# Editing a minibinder against a pyridoxamine 5'-phosphate oxidase domain protein

The target is a putative pyridoxamine 5'-phosphate oxidase domain-containing protein from Actinomycetota: MGIAPLSIPVEPHDIGQQLHDRPFSYLITVCDGRSHVVALVPEVDGAVLRFVSTGKTSRRDVEANPFVTVVWPPSETSEYSLIADGRATVNGEGLSIVVGRAVLHRPA

The starting minibinder has 88 residues: GKKITIKVKKGEPSFPIYESLFVLEVFERFLGGESAEEALRLLRDIFIDIKDNDDGEIEITIEFEDANLSRDELRRLRRALEEEYRRR

Structure prediction before any mutation:
Amino acid sequence: MGIAPLSIPVEPHDIGQQLHDRPFSYLITVCDGRSHVVALVPEVDGAVLRFVSTGKTSRRDVEANPFVTVVWPPSETSEYSLIADGRATVNGEGLSIVVGRAVLHRPA
Amino acid sequence: GKKITIKVKKGEPSFPIYESLFVLEVFERFLGGESAEEALRLLRDIFIDIKDNDDGEIEITIEFEDANLSRDELRRLRRALEEEYRRR
């Protein structure tokens, strides 16, 4: 039915190459059927994303459910969002995320 | 800060991650039209909570920490989100 969205796989270790014009991300965590989204900027090291500091809700969600999504929205140079799914661990006041899958995505 | 709370029907299929992505897409379209730099600043200072209320509805709470957003703009954002969910 209709036109499928364009999705372009990105190797997790290549995420940093996609961030030239993407100044921030949204961190999405989920616990007990509740989704929480906060705008933050991660440090990127290959396939690992690090948020040095997050709010308490993000950390509490991760302790209960470690699967998270990070979205860098479209920019003036790209109509694609970059979406990374990974497994997070609480690290101090923040999170460390090992990305398992990433895609560039735009609506059809 | 400024805050919006709405209750809307869940889409089909409905998953917490996809609801979050839909909210962000609506806000990016609504806020991006006149000043990309200002819209990006507003989107960077928000918190969004999406809660599945029992059967059939979700509750969406958005908190803006930027003082630039007027009450009229908040009302228009709320209506835009409600309308897009109704059309989904």

The site is a face of the target's sheet, including Y26, I28, V30, T69 and the strand from R34 to A39, bordered by loop residues such as F24, G33 and P73. The binder meets it with helix 1, helix 2, the following loop and strand 2.

All structures and changes in binding here are computed, and none is confirmed by measurement. Each step edits the binder and compares it with the reference, the best design so far.

## Step 1: L43P

What does proline do in the loop before strand 2?

Prediction: L43P is far inferior by the score. Leucine rests against target Y26, whereas the variant has no reliable pose. Proline may both remove that packing and distort the loop.

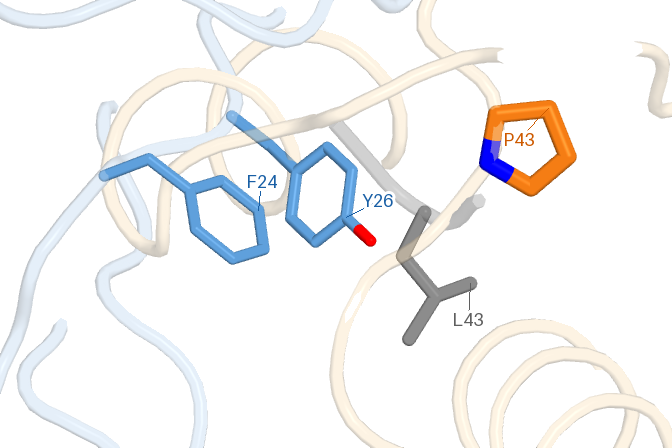
L43P near target F24 and Y26, overlaid on the reference pose, with the old side chain gray, the new one orange and target residues blue. Here and below, any dashes link polar atoms that lie close in one sampled model; the text follows the consensus of the predictions, so the two can differ.

## Step 2: I17D

How does aspartate fare in helix 1?

Prediction: By the score, I17D is inferior. Isoleucine covers target I28 and T69, but aspartate makes no lasting contact, and binder P16 leaves target V30. This patch probably needs a sizeable nonpolar partner.

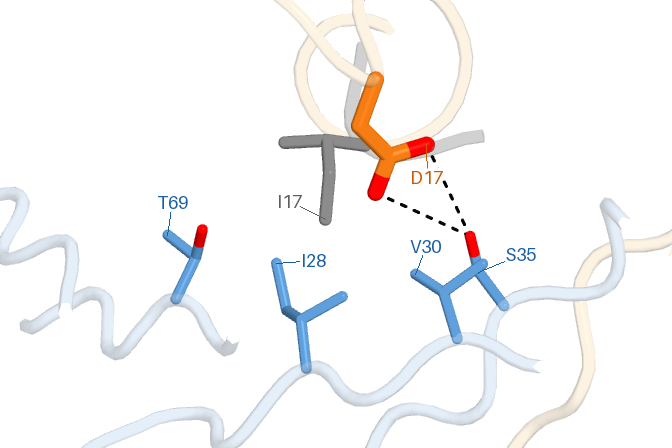
I17D beside target I28, V30, S35 and T69.

## Step 3: E25A

What if a helix 1 glutamate becomes alanine?

Prediction: E25A comes out far inferior by the score. Glutamate only grazes target P107. Alanine loses that touch, and binder P16 again leaves target V30. These small changes do not explain so large a drop.

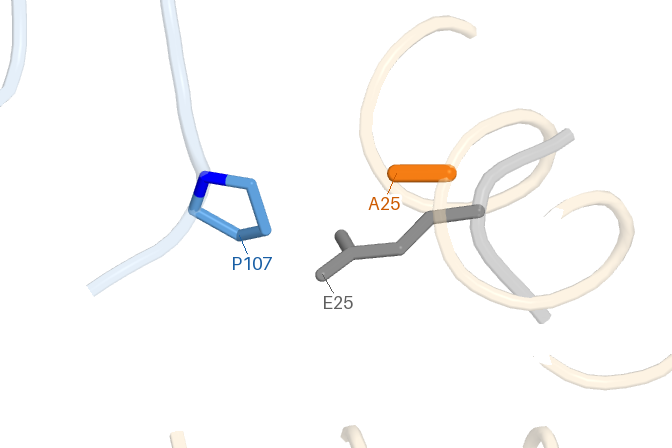
E25A beside target P107.

## Step 4: P16E + F47Y

What do polar groups bring to helix 1 and strand 2?

Prediction: The pair is far inferior by the score. Y47 keeps phenylalanine's contact with target H36, adds R34 and hydrogen-bonds to T57. E16 keeps target G33 but gives up V30. Losing that nonpolar contact may outweigh the gains, though the edits are not separated.

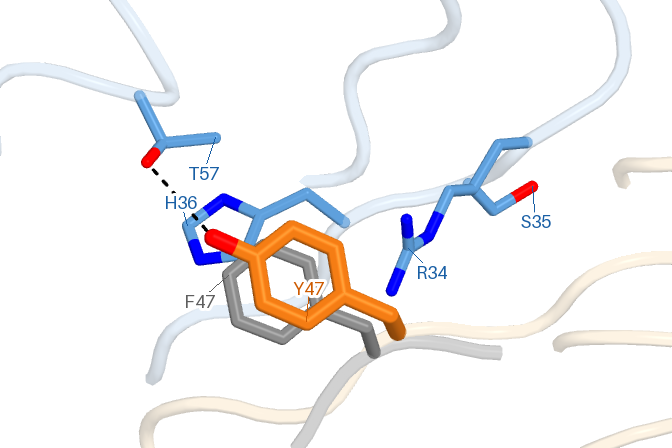
F47Y among target R34, S35, H36 and T57, with the old binder overlaid on the new pose.

## Step 5: A36S

Does a hydroxyl in helix 2 make a difference?

Prediction: A36S is about level with the reference. Serine meets target P23 and F24, where alanine has no steady partner, but the added contact brings no clear benefit.

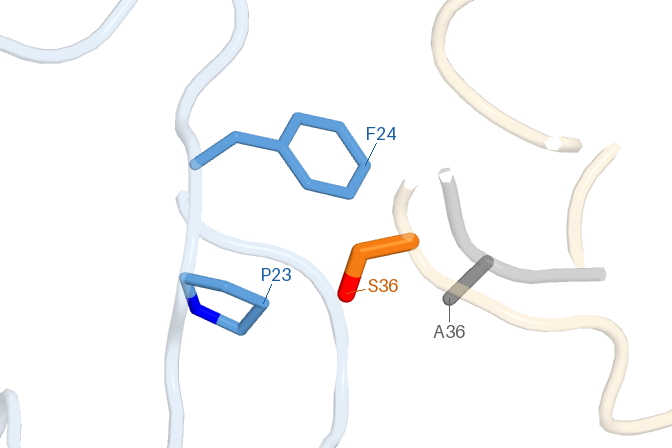
A36S near target P23 and F24, with the old binder overlaid on the new pose.

## Step 6: L21F + L24W

How do two aromatic rings fare in helix 1?

Prediction: The score rates this variant far inferior. Binder L21 skims target I28 and V71, while L24 sits on Y26 and V37. With both enlarged, no dependable pose emerges, perhaps because the helix can no longer lie against the sheet.

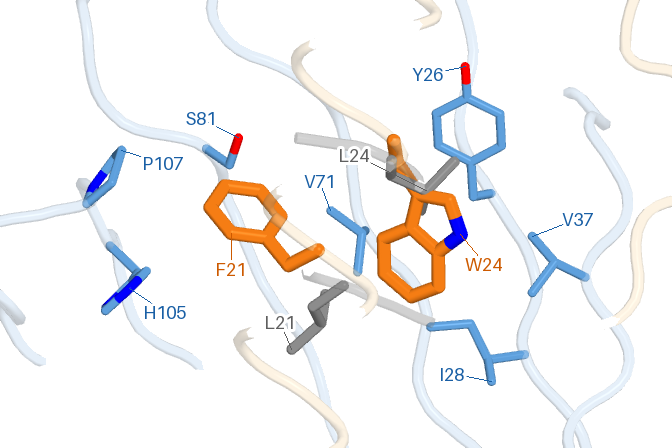
L21F + L24W facing target Y26, I28, V37 and V71.

## Step 7: G33P

What does proline do in the loop after helix 1?

Prediction: G33P is superior by the score and becomes the reference. The binder's glycine has no steady contact, and proline just brushes target F24 and Y26. Elsewhere, binder E28 gains target Y26 and binder D45 gains target H36, while binder L40 leaves target F24. A stiffer loop may help position these residues.

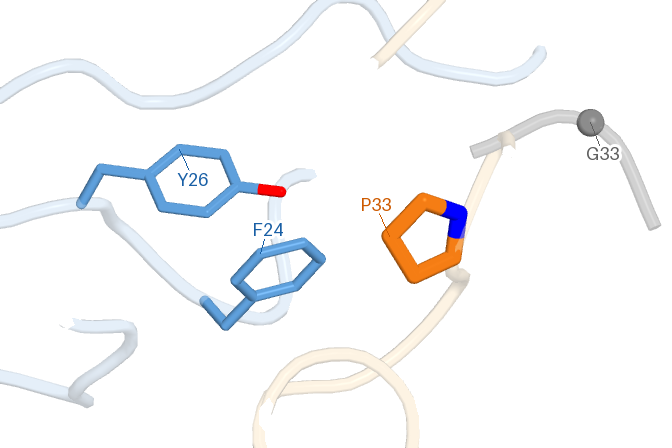
G33P near target F24 and Y26, with the old binder overlaid on the new pose.

## Step 8: P16L + E28R

What happens with leucine and arginine at opposite ends of helix 1?

Prediction: Together they are inferior by the score. L16 keeps target G33 and reaches R34, but loses V30 and proline's backbone hydrogen bond to target S35. R28 only skims target P74, giving up glutamate's hydrogen bond to Y26 and its packing on Y26 and P73. The pose shifts toward contacts with target P23 and F24, which apparently do not compensate.

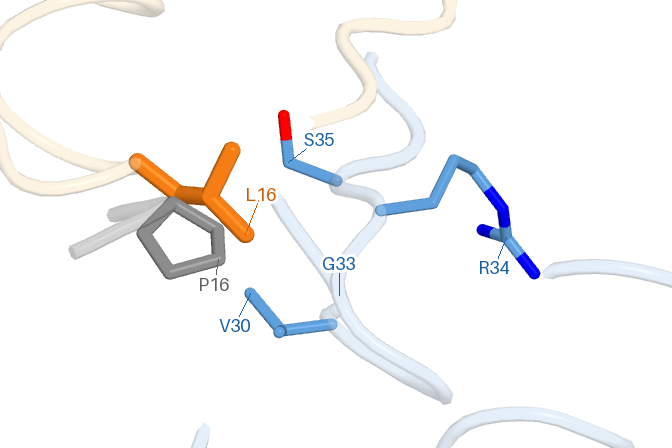
P16L beside target V30, G33, R34 and S35.

## Step 9: E25Y

How does tyrosine compare with glutamate in helix 1?

Prediction: The score puts E25Y roughly even with the reference. It trades a hydrogen bond to target H105 for packing on P107, while binder P16 and S20 lose contacts. Given the alanine result, reach may matter more here than charge.

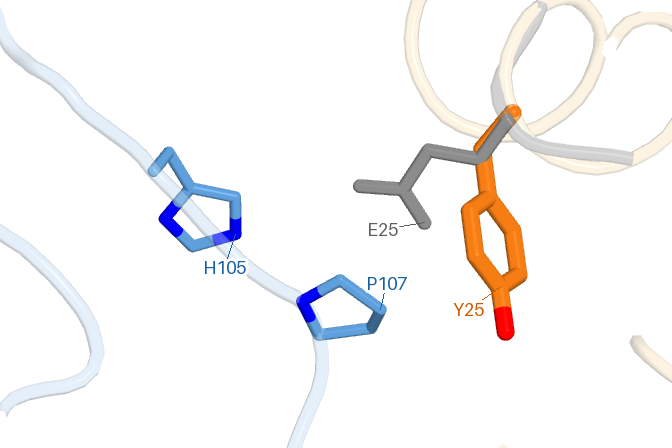
E25Y beside target H105 and P107.

## Step 10: A36M + L40M

What do two methionines do in helix 2?

Prediction: The pair about ties with the reference. Binder M36 extends from target F24 to target L40 and V41, while binder M40, like the leucine before it, only grazes target A39. Binder P16 and S20 each lose a contact, possibly offsetting the gain.

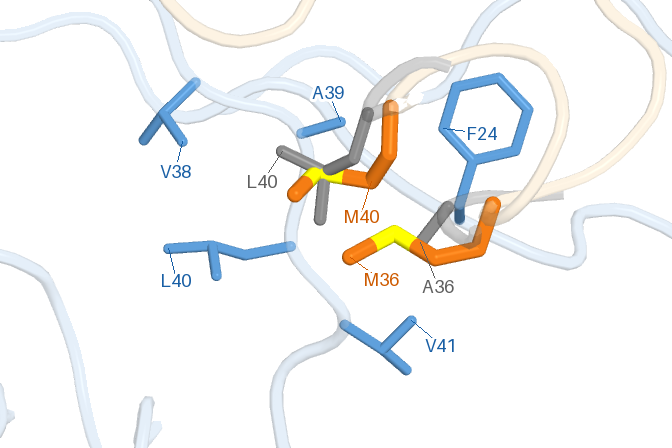
A36M + L40M near target F24, V38, A39, L40 and V41.

## Step 11: I48N + D49E

What follows from changing two neighbours in strand 2?

Prediction: This variant is far inferior by the score. Binder I48 pairs backbone to backbone with target S35, and D49 lightly touches target G33 and R34. The variant finds no convincing pose, suggesting that the strand pairing is disturbed.

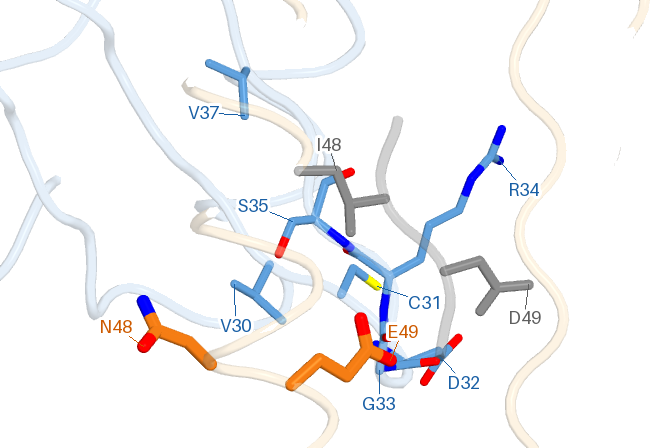
I48N + D49E near target G33, R34, S35 and V37, overlaid on the reference pose.

## Step 12: L24N + P33L

How do asparagine in helix 1 and leucine in the next loop fare?

Prediction: By the score, they are far inferior. Binder L24 covers target Y26, I28 and V37, with P33 brushing F24 and Y26, but the variant has no trustworthy pose. Lost nonpolar packing, a looser loop or both could be responsible.

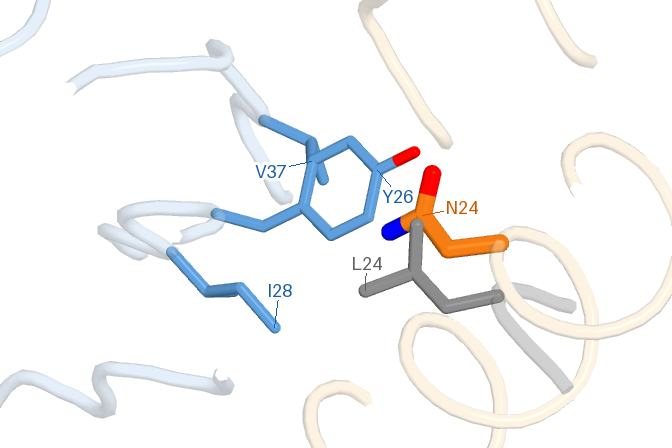
L24N facing target Y26, I28 and V37.

## Step 13: I48Q

What does glutamine alone do in strand 2?

Prediction: I48Q is far inferior by the score, again without a reliable pose. Glutamine could in principle make the same backbone bond to target S35. Isoleucine's nonpolar, branched side chain therefore probably helps hold the strand in place.

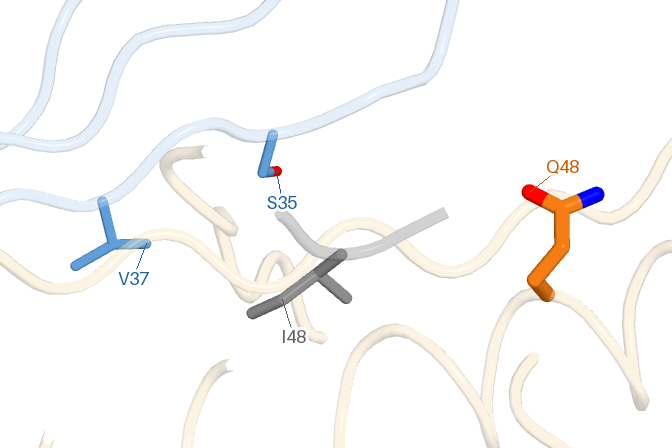
I48Q near target S35 and V37, overlaid on the reference pose.

## Step 14: I17A + E28F

What if one helix 1 residue shrinks and another turns aromatic?

Prediction: The combination is inferior by the score. A17 leaves target I28 and T69, only grazing V30 and S35. F28 spreads over target Y26, V71, P73 and P74 but cannot hydrogen-bond to Y26. Step 2 makes the missing isoleucine a plausible cause.

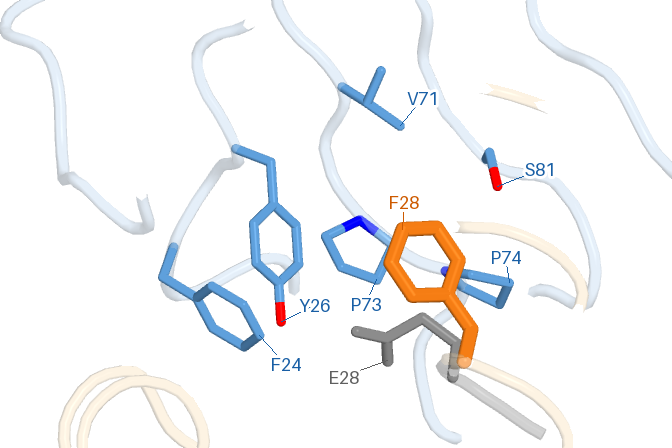
E28F among target Y26, V71, P73 and P74.

## Step 15: P16G

How does glycine fare early in helix 1?

Prediction: The score marks P16G far inferior. Proline's packing on target V30 and G33 disappears, along with its backbone bond to target S35. Glycine has no side chain to cover that patch and may also loosen the helix.

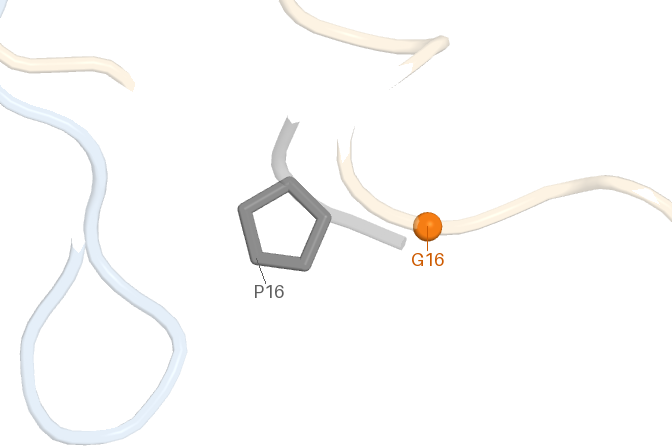
P16G, with the old binder overlaid on the new pose and no target residue close enough to draw.

## Step 16: R44E

What does reversing a charge before strand 2 do?

Prediction: R44E leaves the score essentially unchanged. Arginine skims target V38 and glutamate skims V37, so this side chain seems to contribute little.

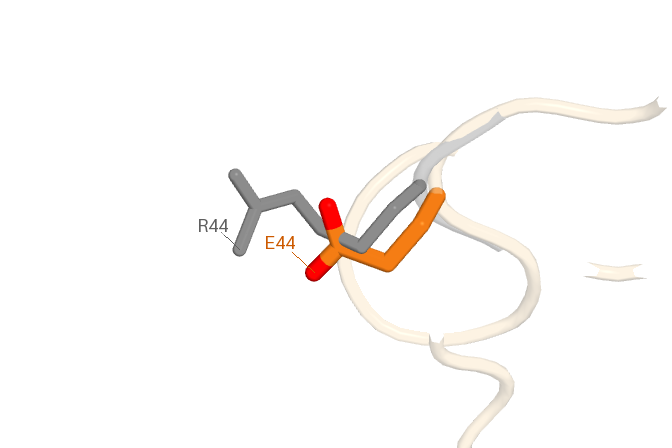
R44E, with no target residue close enough to draw.

## Step 17: I46G

What does glycine do in strand 2?

Prediction: I46G proves far inferior by the score. Isoleucine pairs its backbone with target V37, whereas the variant has no dependable pose. Glycine's flexibility likely undermines the strand.

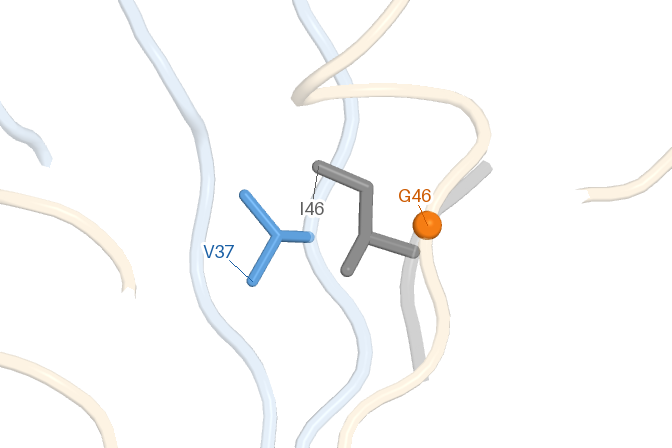
I46G beside target V37, overlaid on the reference pose.

## Step 18: L24F + R29E

How do a ring and a charge reversal fare in helix 1?

Prediction: The two are far inferior by the score. Binder F24 keeps target Y26 and V37 but loses I28, and E29 drops arginine's light touch on target P107. Binder L40 gains target A39, while P16 and S20 lose contacts. The ring may unseat the helix, though neither edit is tested alone.

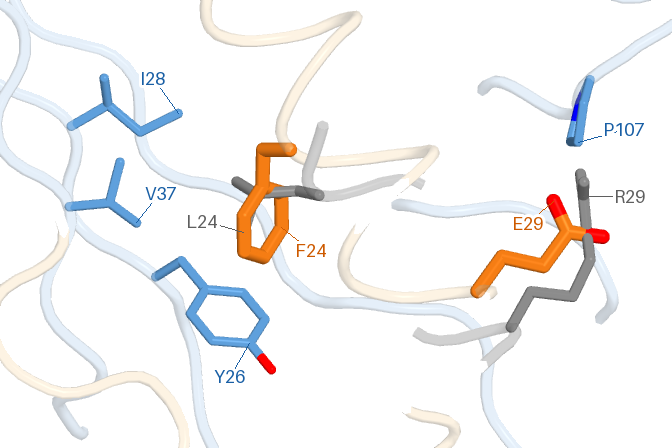
L24F + R29E near target Y26, I28, V37 and P107.

## Step 19: P16V + S35L

What do valine in helix 1 and leucine in the next loop bring?

Prediction: This pair is superior by the score and becomes the reference. V16 keeps target V30 and G33, without proline's backbone bond. Binder L35 has no steady contact, where serine grazed target F24. Binder E25 and R29 now pack against target P107, and binder L40 regains target F24, although binder S20 leaves target I28 and L24 leaves Y26. The helices may sit better, but neither edit can take sole credit.

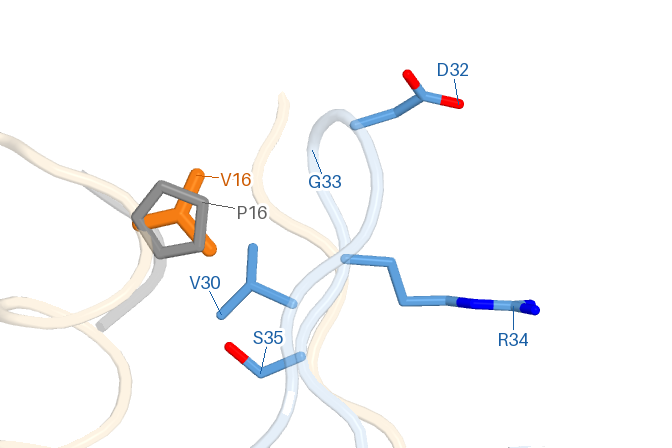
P16V beside target V30, D32, G33, R34 and S35.

## What this target wants

The best design carries P16V + G33P + S35L and is far superior to the start by the score, with a confidently predicted interface: GKKITIKVKKGEPSFVIYESLFVLEVFERFLGPELAEEALRLLRDIFIDIKDNDDGEIEITIEFEDANLSRDELRRLRRALEEEYRRR

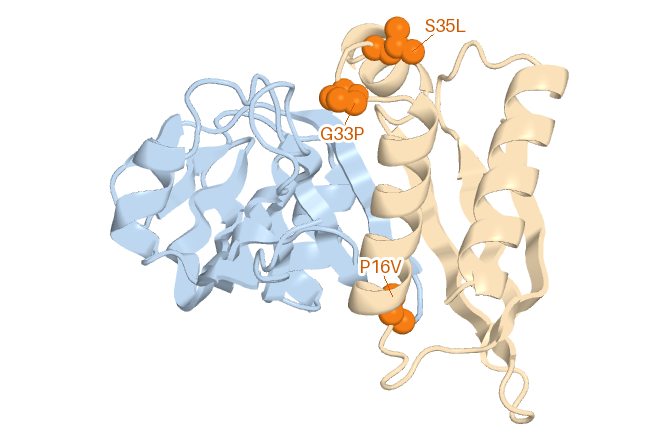
The final complex, with the target pale blue, the binder pale orange and the changed side chains as orange spheres.

The predictions favor a binder strand that extends the target's sheet. Binder R44, I46, I48 and I50 pair their backbones with target A39, V37, S35 and G33, respectively, while binder D45 and F47 contact target H36. Isoleucine is favored at 46 and 48, but the charge at 44 matters little.

On helix 1, they favor aliphatic packing: valine or proline at 16 against target V30, isoleucine at 17 against I28 and T69, and leucine at 24 against I28 and V37. Every replacement at 24 does poorly, though always alongside another edit. Position 25 takes glutamate or tyrosine toward target H105 and P107. In the binder's loops, proline is favored at 33 and leucine at 43, while extra contacts from position 36 bring no clear gain.

The choices to avoid, by these predictions, are glycine at 16 or 46, aspartate at 17, alanine at 25, proline at 43 and polar amides at 48.